The binder covers a largely helical surface of a DUF721 domain-containing protein from Bacteria candidate phyla, where exposed hydrophobic side chains lie among polar and charged ones.

Target sequence: MNERMKNWQVVEKWAEIVGDRIAEHTRATGVDSKNLFVEVDNPMWQSQLFLMKESIIKKIKKYSVNIKDIKFHIASSSRSSEEHV

Starting binder: SEAEFDRLLEERGTAIVEAYELLRESIKENGKPEMDEDFYKLQIERLEVYKELLKIAPPEKKKALRQFIKNSRKEVAKAKKELKKAKKKKKKKQ

Folding the sequences together gives this model.
């Protein structure tokens, strides 16, 4: 229970962990026992964040030592808010 | 060192991604020929940063950086071709 709460806290603290610039282009969507899942709004940020993965995991360890990896996925509907009203 | 790699990546790499986003938005709004040259120059700068990162990269990141460099070279070549096409098209039509 406590470990799951720590893992979920990483999702809540994502913007503090990576900073506002990165947070504008990403969204932490969920977590399991070992993985953090993050949506990214474009391929250039995805490549950049992939290279930064280990640095980010070191920052995550302040909240959870169980998260070993981050899975970055392109958001399926970036700009969906430009939609139909 | 790892600290140097992380610092270079976060400072230079992030700055380039942000510059790319600003340039793409400007192209959408203004849509103008000189921006193709700026885009080409930005792709060159990105390639150079990846090369600098590779020199100081920890071993576990070298394979990914070599692939990113390979892809970046392709993007530079594409950007150069698009710039040449835009210049030829402009001369023909004008």
């Amino acid at each position: 229970m406590n470990e799951r709460m720590k893992n979920w806290q990483v999702v809540e603290k994502w913007a503090e962990i990576v900073g506002d610039r990165i947070a504008e282009h990403t969204r932490a969507t969920g977590v399991d026992s070992k993985n953090l899942f993050v949506e990214v709004d474009n391929p250039m940020w995805q490549s950049q964040l992939f290279l930064m993965k280990e640095s980010i995991i070191k920052k995550i360890k302040k909240y959870s030592v169980n998260i070993k990896d981050i899975k970055f996925h392109i958001a399926s509907s970036s700009r969906s808010s430009e939609e139909h009203v | 060192s790892e600290a140097e790699f992380d610092r270079l990546l976060e400072e230079r790499g992030t700055a380039i991604v942000e510059a790319y986003e600003l340039l793409r938005e400007s192209i959408k709004e203004n849509g103008k020929p000189e921006m193709d040259e700026d885009f080409y120059k930005l792709q060159i700068e990105r390639l150079e940063v990846y090369k600098e990162l590779l020199k100081i990269a920890p071993p576990e990141k070298k394979k990914a950086l070599r692939q990113f460099i390979k892809n970046s070279r392709k993007e530079v070549a594409k950007a150069k071709k698009e710039l040449k096409k835009a210049k030829k098209k402009k001369k023909k039509k004008q």

The binder's first helix runs across target R21, W45, Q48 and M52, its second approaches M44, and its third covers F50 and L51. All structures and effects on binding are computed, not measured. Mutations always refer to the binder, and each mutant is compared with the current lead, initially the starting design.

## L9P and E25F

Combining L9P and E25F gives a large predicted loss. Binder L9 touches target Q48, L51 and M52 and hydrogen-bonds to Q48 through its backbone, whereas binder E25 has no stable partner. The mutant cannot be placed reliably, plausibly because proline disrupts the first helix.

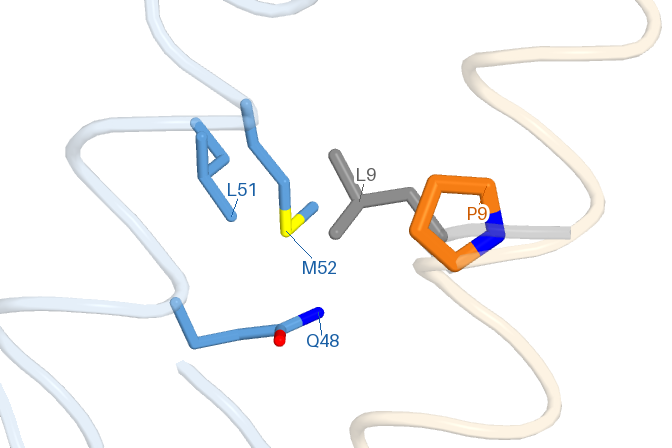
L9P near target Q48, L51 and M52, overlaid on the earlier pose, with the old side chain gray, the new one orange and target residues blue. Here and below, any dashes link polar atoms that lie close in one sampled model; the text counts only contacts that most of the models share.

## L9A, E10D and F68L

L9A, E10D and F68L are together expected to hurt badly. Each shortens a contacting side chain: binder E10 reaches target M52 and S55, and F68 covers target S47, F50 and L51. No dependable complex emerges, so the cost cannot be apportioned.

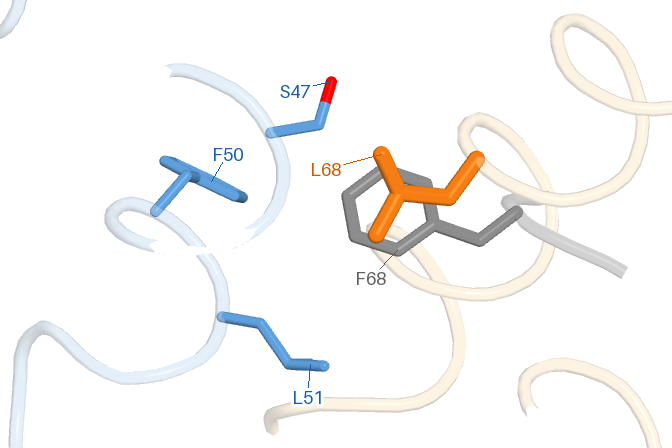
F68L beside target S47, F50 and L51.

## F5T and E21R

With F5T and E21R, the modelled interaction gets much weaker. Binder F5 only grazes target L51, but binder E21 hydrogen-bonds to target H25, N42 and W45. Arginine probably cannot replace this acceptor, although the mutant's placement is too uncertain to tell.

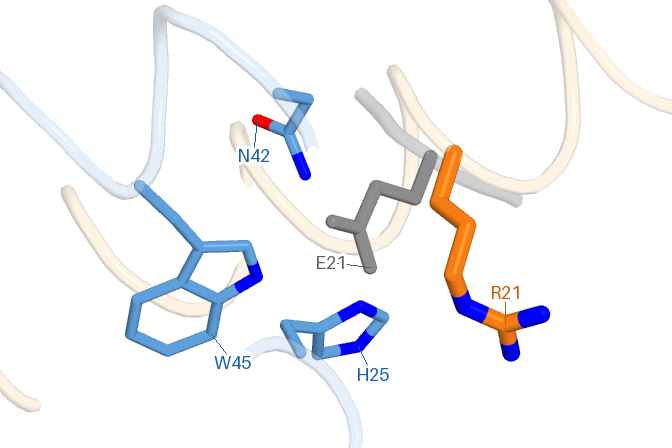
E21R beside target H25, N42 and W45.

## L9V, T14L and E48K

L9V, T14L and E48K bring a predicted gain and form the new lead. Valine keeps the backbone bond to target Q48 and the contacts with L51 and M52. Leucine gives up threonine's hydrogen bond to Q48 but offers target W45 a more hydrophobic neighbour, a possible source of the gain. Binder position 48 has no stable partner either way.

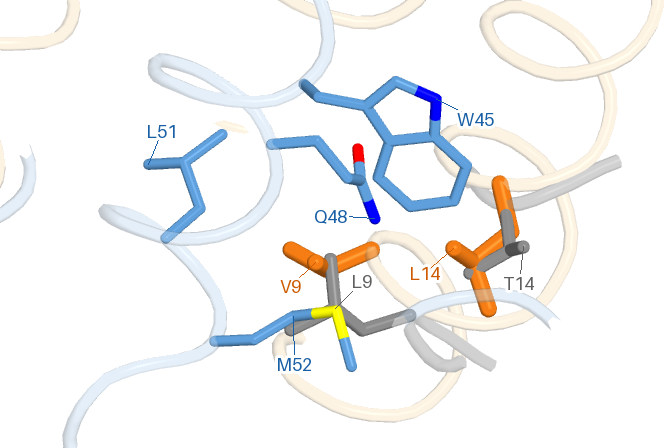
L9V and T14L with target W45, Q48, L51 and M52.

## F5I and E21D

The pair F5I and E21D is predicted to be harmless, without displacing the current lead. Isoleucine loses a marginal contact with target L51. Aspartate preserves hydrogen bonds to target H25 and W45 and adds a salt bridge to target R21, suggesting that either acid suits this site.

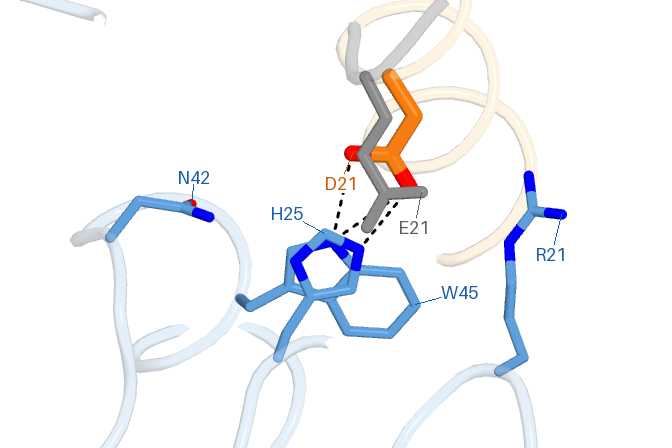
E21D among target R21, H25, N42 and W45.

## E10D, V17G, A64E and K78D

A large predicted loss follows E10D, V17G, A64E and K78D, leaving no trustworthy pose. Glycine removes the side chain lying against target M44, W45 and Q48 and may loosen the helix. A64E puts charge beside target F50, and E10D shortens the reach toward target S55. Binder K78 has no regular target contact.

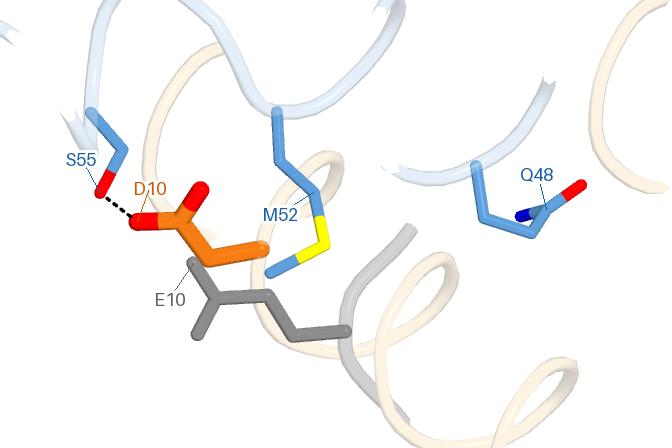
E10D near target Q48, M52 and S55.

## V17F, E21V, R46A and N71S

V17F, E21V, R46A and N71S are predicted to be very harmful, and the mutant's position is unresolved. Phenylalanine may crowd the space that binder V17 fills, while valine at 21 cannot hydrogen-bond to target H25 or W45. R46A trims a side chain touching target M44; binder N71 lacks a stable partner.

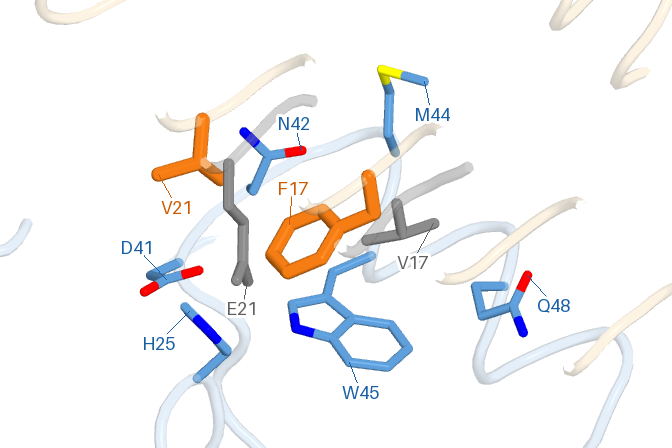
V17F and E21V with target H25, D41, N42, M44, W45 and Q48.

## V17M, E18A and R46Y

The modelled interaction weakens with V17M, E18A and R46Y. Methionine retains target M44 and W45 but loses Q48, and alanine removes the salt bridge to target R21. Tyrosine keeps M44 and gains a hydrogen bond to Q48, apparently too little to compensate.

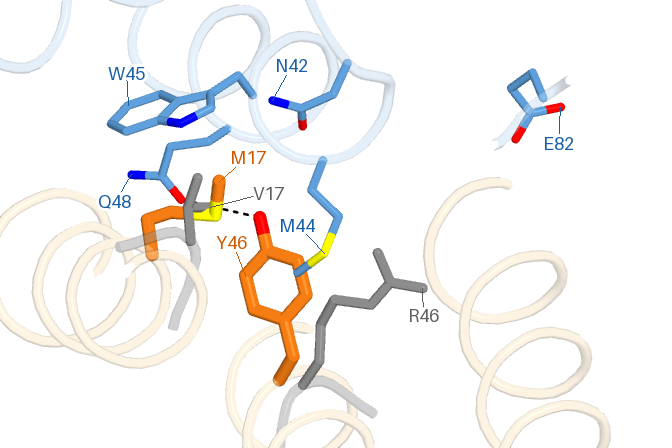
V17M and R46Y near target N42, M44, W45, Q48 and E82.

## Y20Q and R46N

Y20Q with R46N leaves predicted binding about level, and the current lead stays. Glutamine still rests against target M44, while asparagine loses contact with it. Neither the ring at binder position 20 nor the arginine at 46 appears essential.

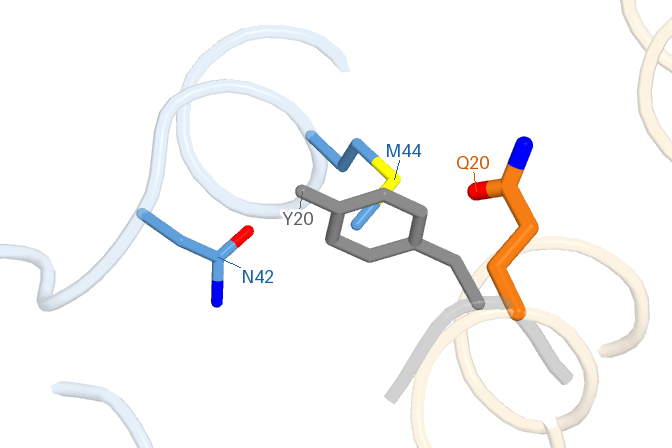
Y20Q beside target N42 and M44.

## V17A, Y20I, F68I and E75H

V17A, Y20I, F68I and E75H are expected to hurt. Alanine no longer reaches target Q48, and isoleucine at 68 loses target F50, so thinner packing is a likely cause. Binder I20 still meets target M44, and H75 newly touches target V85.

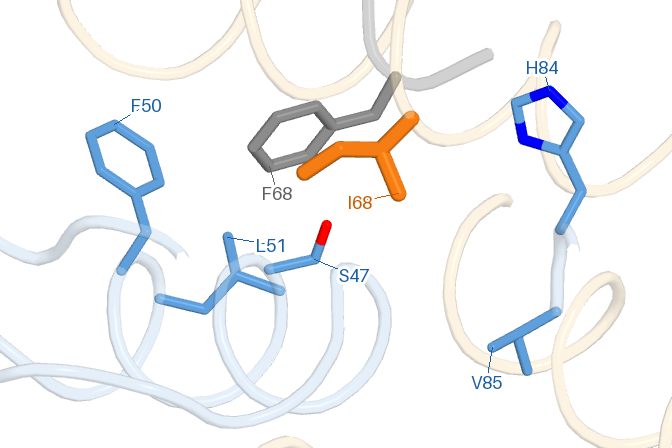
F68I with target S47, F50, L51, H84 and V85.

## E18P, E21I and A64I

E18P, E21I and A64I produce a large predicted loss. Both new residues in the first helix touch target W45, but the salt bridge to target R21 and the hydrogen bonds to H25 and W45 disappear. Proline may also distort the helix. Despite its size, binder I64 only brushes target F50.

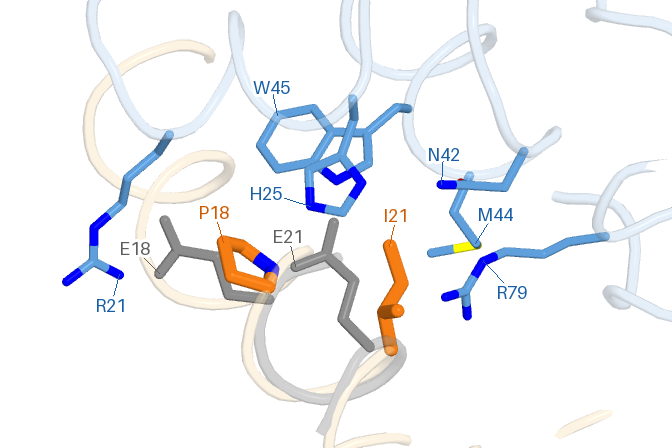
E21I and E18P near target R21, H25, N42, M44, W45 and R79.

## E21D, R24E and F68Y

E21D, R24E and F68Y make little predicted difference and are not kept. Aspartate again bonds to target H25 and W45, and tyrosine covers target S47, F50 and L51 as phenylalanine does. R24E loses only faint contacts with target D41 and N42.

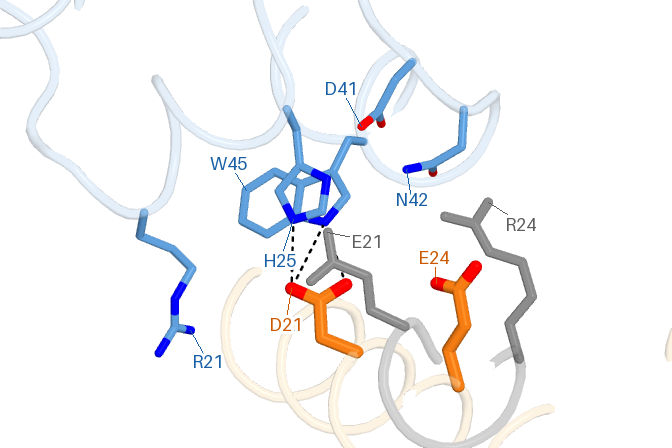
E21D and R24E with target R21, H25, D41, N42 and W45.

## E10V and E21N

Under E10V and E21N, the modelled interaction becomes far weaker. Valine touches target I22 and M52 but cannot bond to S55, and asparagine lets go of target H25 and W45. The binder shifts: its D6 takes over S55, while V9 leaves target L51 and V17 leaves M44 and Q48. The glutamates may therefore help to position the helix.

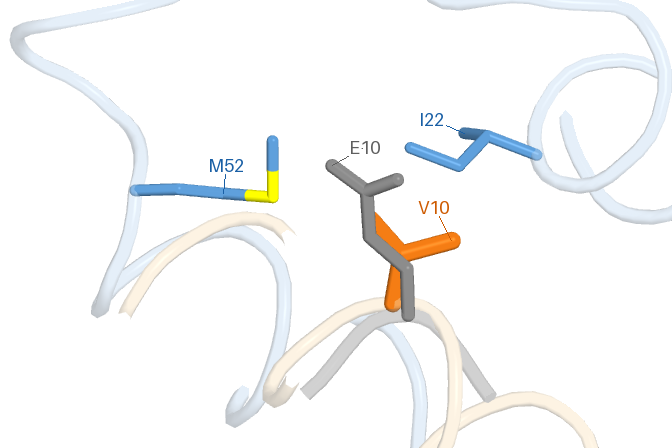
E10V near target I22 and M52, with the old binder overlaid on the new pose.

## Q43W and E75N

Q43W and E75N are predicted to be helpful, and this mutant becomes the current lead. Tryptophan in the second helix reaches target M44, which glutamine does not, while binder position 75 remains without a stable partner. Covering the methionine plausibly outweighs the loss of binder K61's hydrogen bond to the target L51 backbone and of binder E21's packing against target W45.

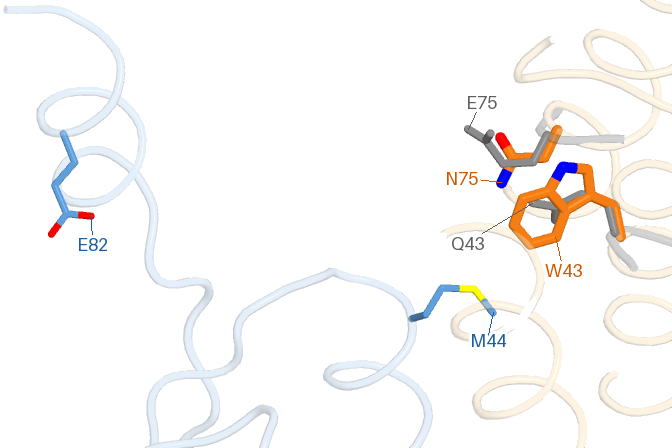
E75N and Q43W with target M44 and E82.

## E2M, R46A and K61Q

The result of E2M, R46A and K61Q is a predicted loss. Glutamine keeps a hydrogen bond to the target F50 backbone and lies against F50 and L51, but forfeits lysine's salt bridge to target E54, which may explain the decline. R46A also loses target M44, and E2M a slight contact with target K58.

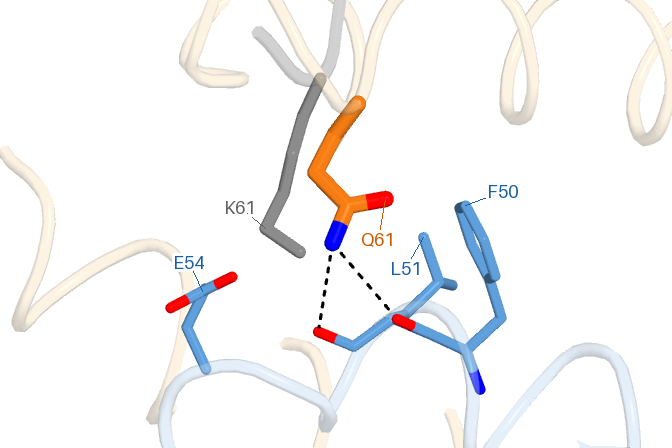
K61Q beside target F50, L51 and E54.

## D6E, I16W, R24K and R46Q

The modelled interaction gets stronger with D6E, I16W, R24K and R46Q, all of which are carried forward. The longer acid at 6 forms a salt bridge with target K58, and tryptophan turns a glancing contact with target M44 into close packing. Either could contribute. Binder Q46 and V17 recede from M44, and K24, like the arginine before it, only skims target N42.

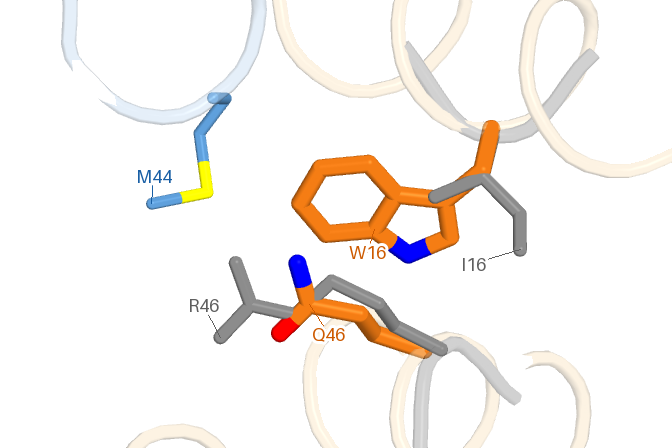
R46Q and I16W around target M44.

## E21Y and F68Y

E21Y with F68Y is expected to hurt, so the current lead stands. Tyrosine at 21 bonds to target N42 but loses H25 and the hydrogen bond to W45. Because F68Y preserves its contacts and appears in an earlier neutral mutant, E21Y is the likelier cause.

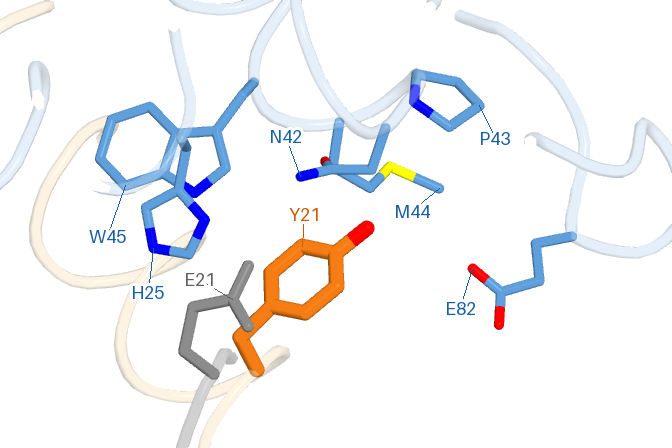
E21Y among target H25, N42, P43, M44, W45 and E82.

## The resulting design

The best design carries D6E, L9V, T14L, I16W, R24K, Q43W, R46Q, E48K and E75N. Its interface is modelled with confidence, and it shows a large predicted gain over the start.

Final binder: SEAEFERLVEERGLAWVEAYELLKESIKENGKPEMDEDFYKLWIEQLKVYKELLKIAPPEKKKALRQFIKNSRKNVAKAKKELKKAKKKKKKKQ

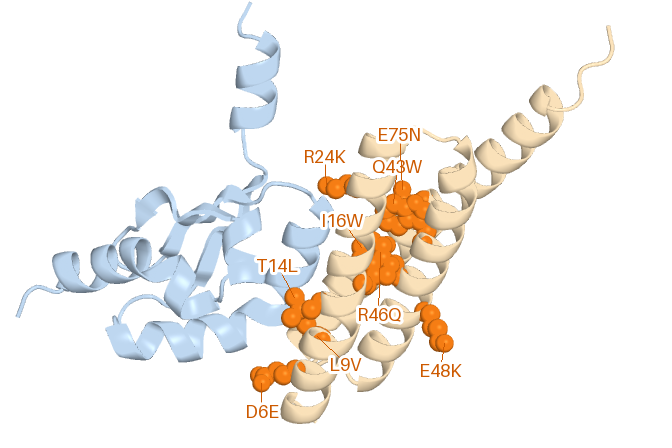
The final complex, with the target pale blue, the binder pale orange and side chains that differ from the start as orange spheres.

The predictions favor hydrophobic cover for target M44, W45, F50 and L51, although no mutation is tested alone. On the binder, this means tryptophans at 16 and 43 against M44, leucine at 14 against W45, compact valines at 9 and 17, and A64, L65 and an aromatic residue at 68 over F50 and L51.

Around this patch, they favor glutamate or aspartate at binder position 21 to accept hydrogen bonds near target H25 and W45. Binder E6, E18 and K61 pair with target K58, R21 and E54, respectively, and binder E10 bonds to target S55. Binder positions 20 and 46 appear more permissive. The modelled losses argue against proline or glycine in the first helix, a non-acidic residue at 21, smaller side chains at 68, and replacing E10 or V17.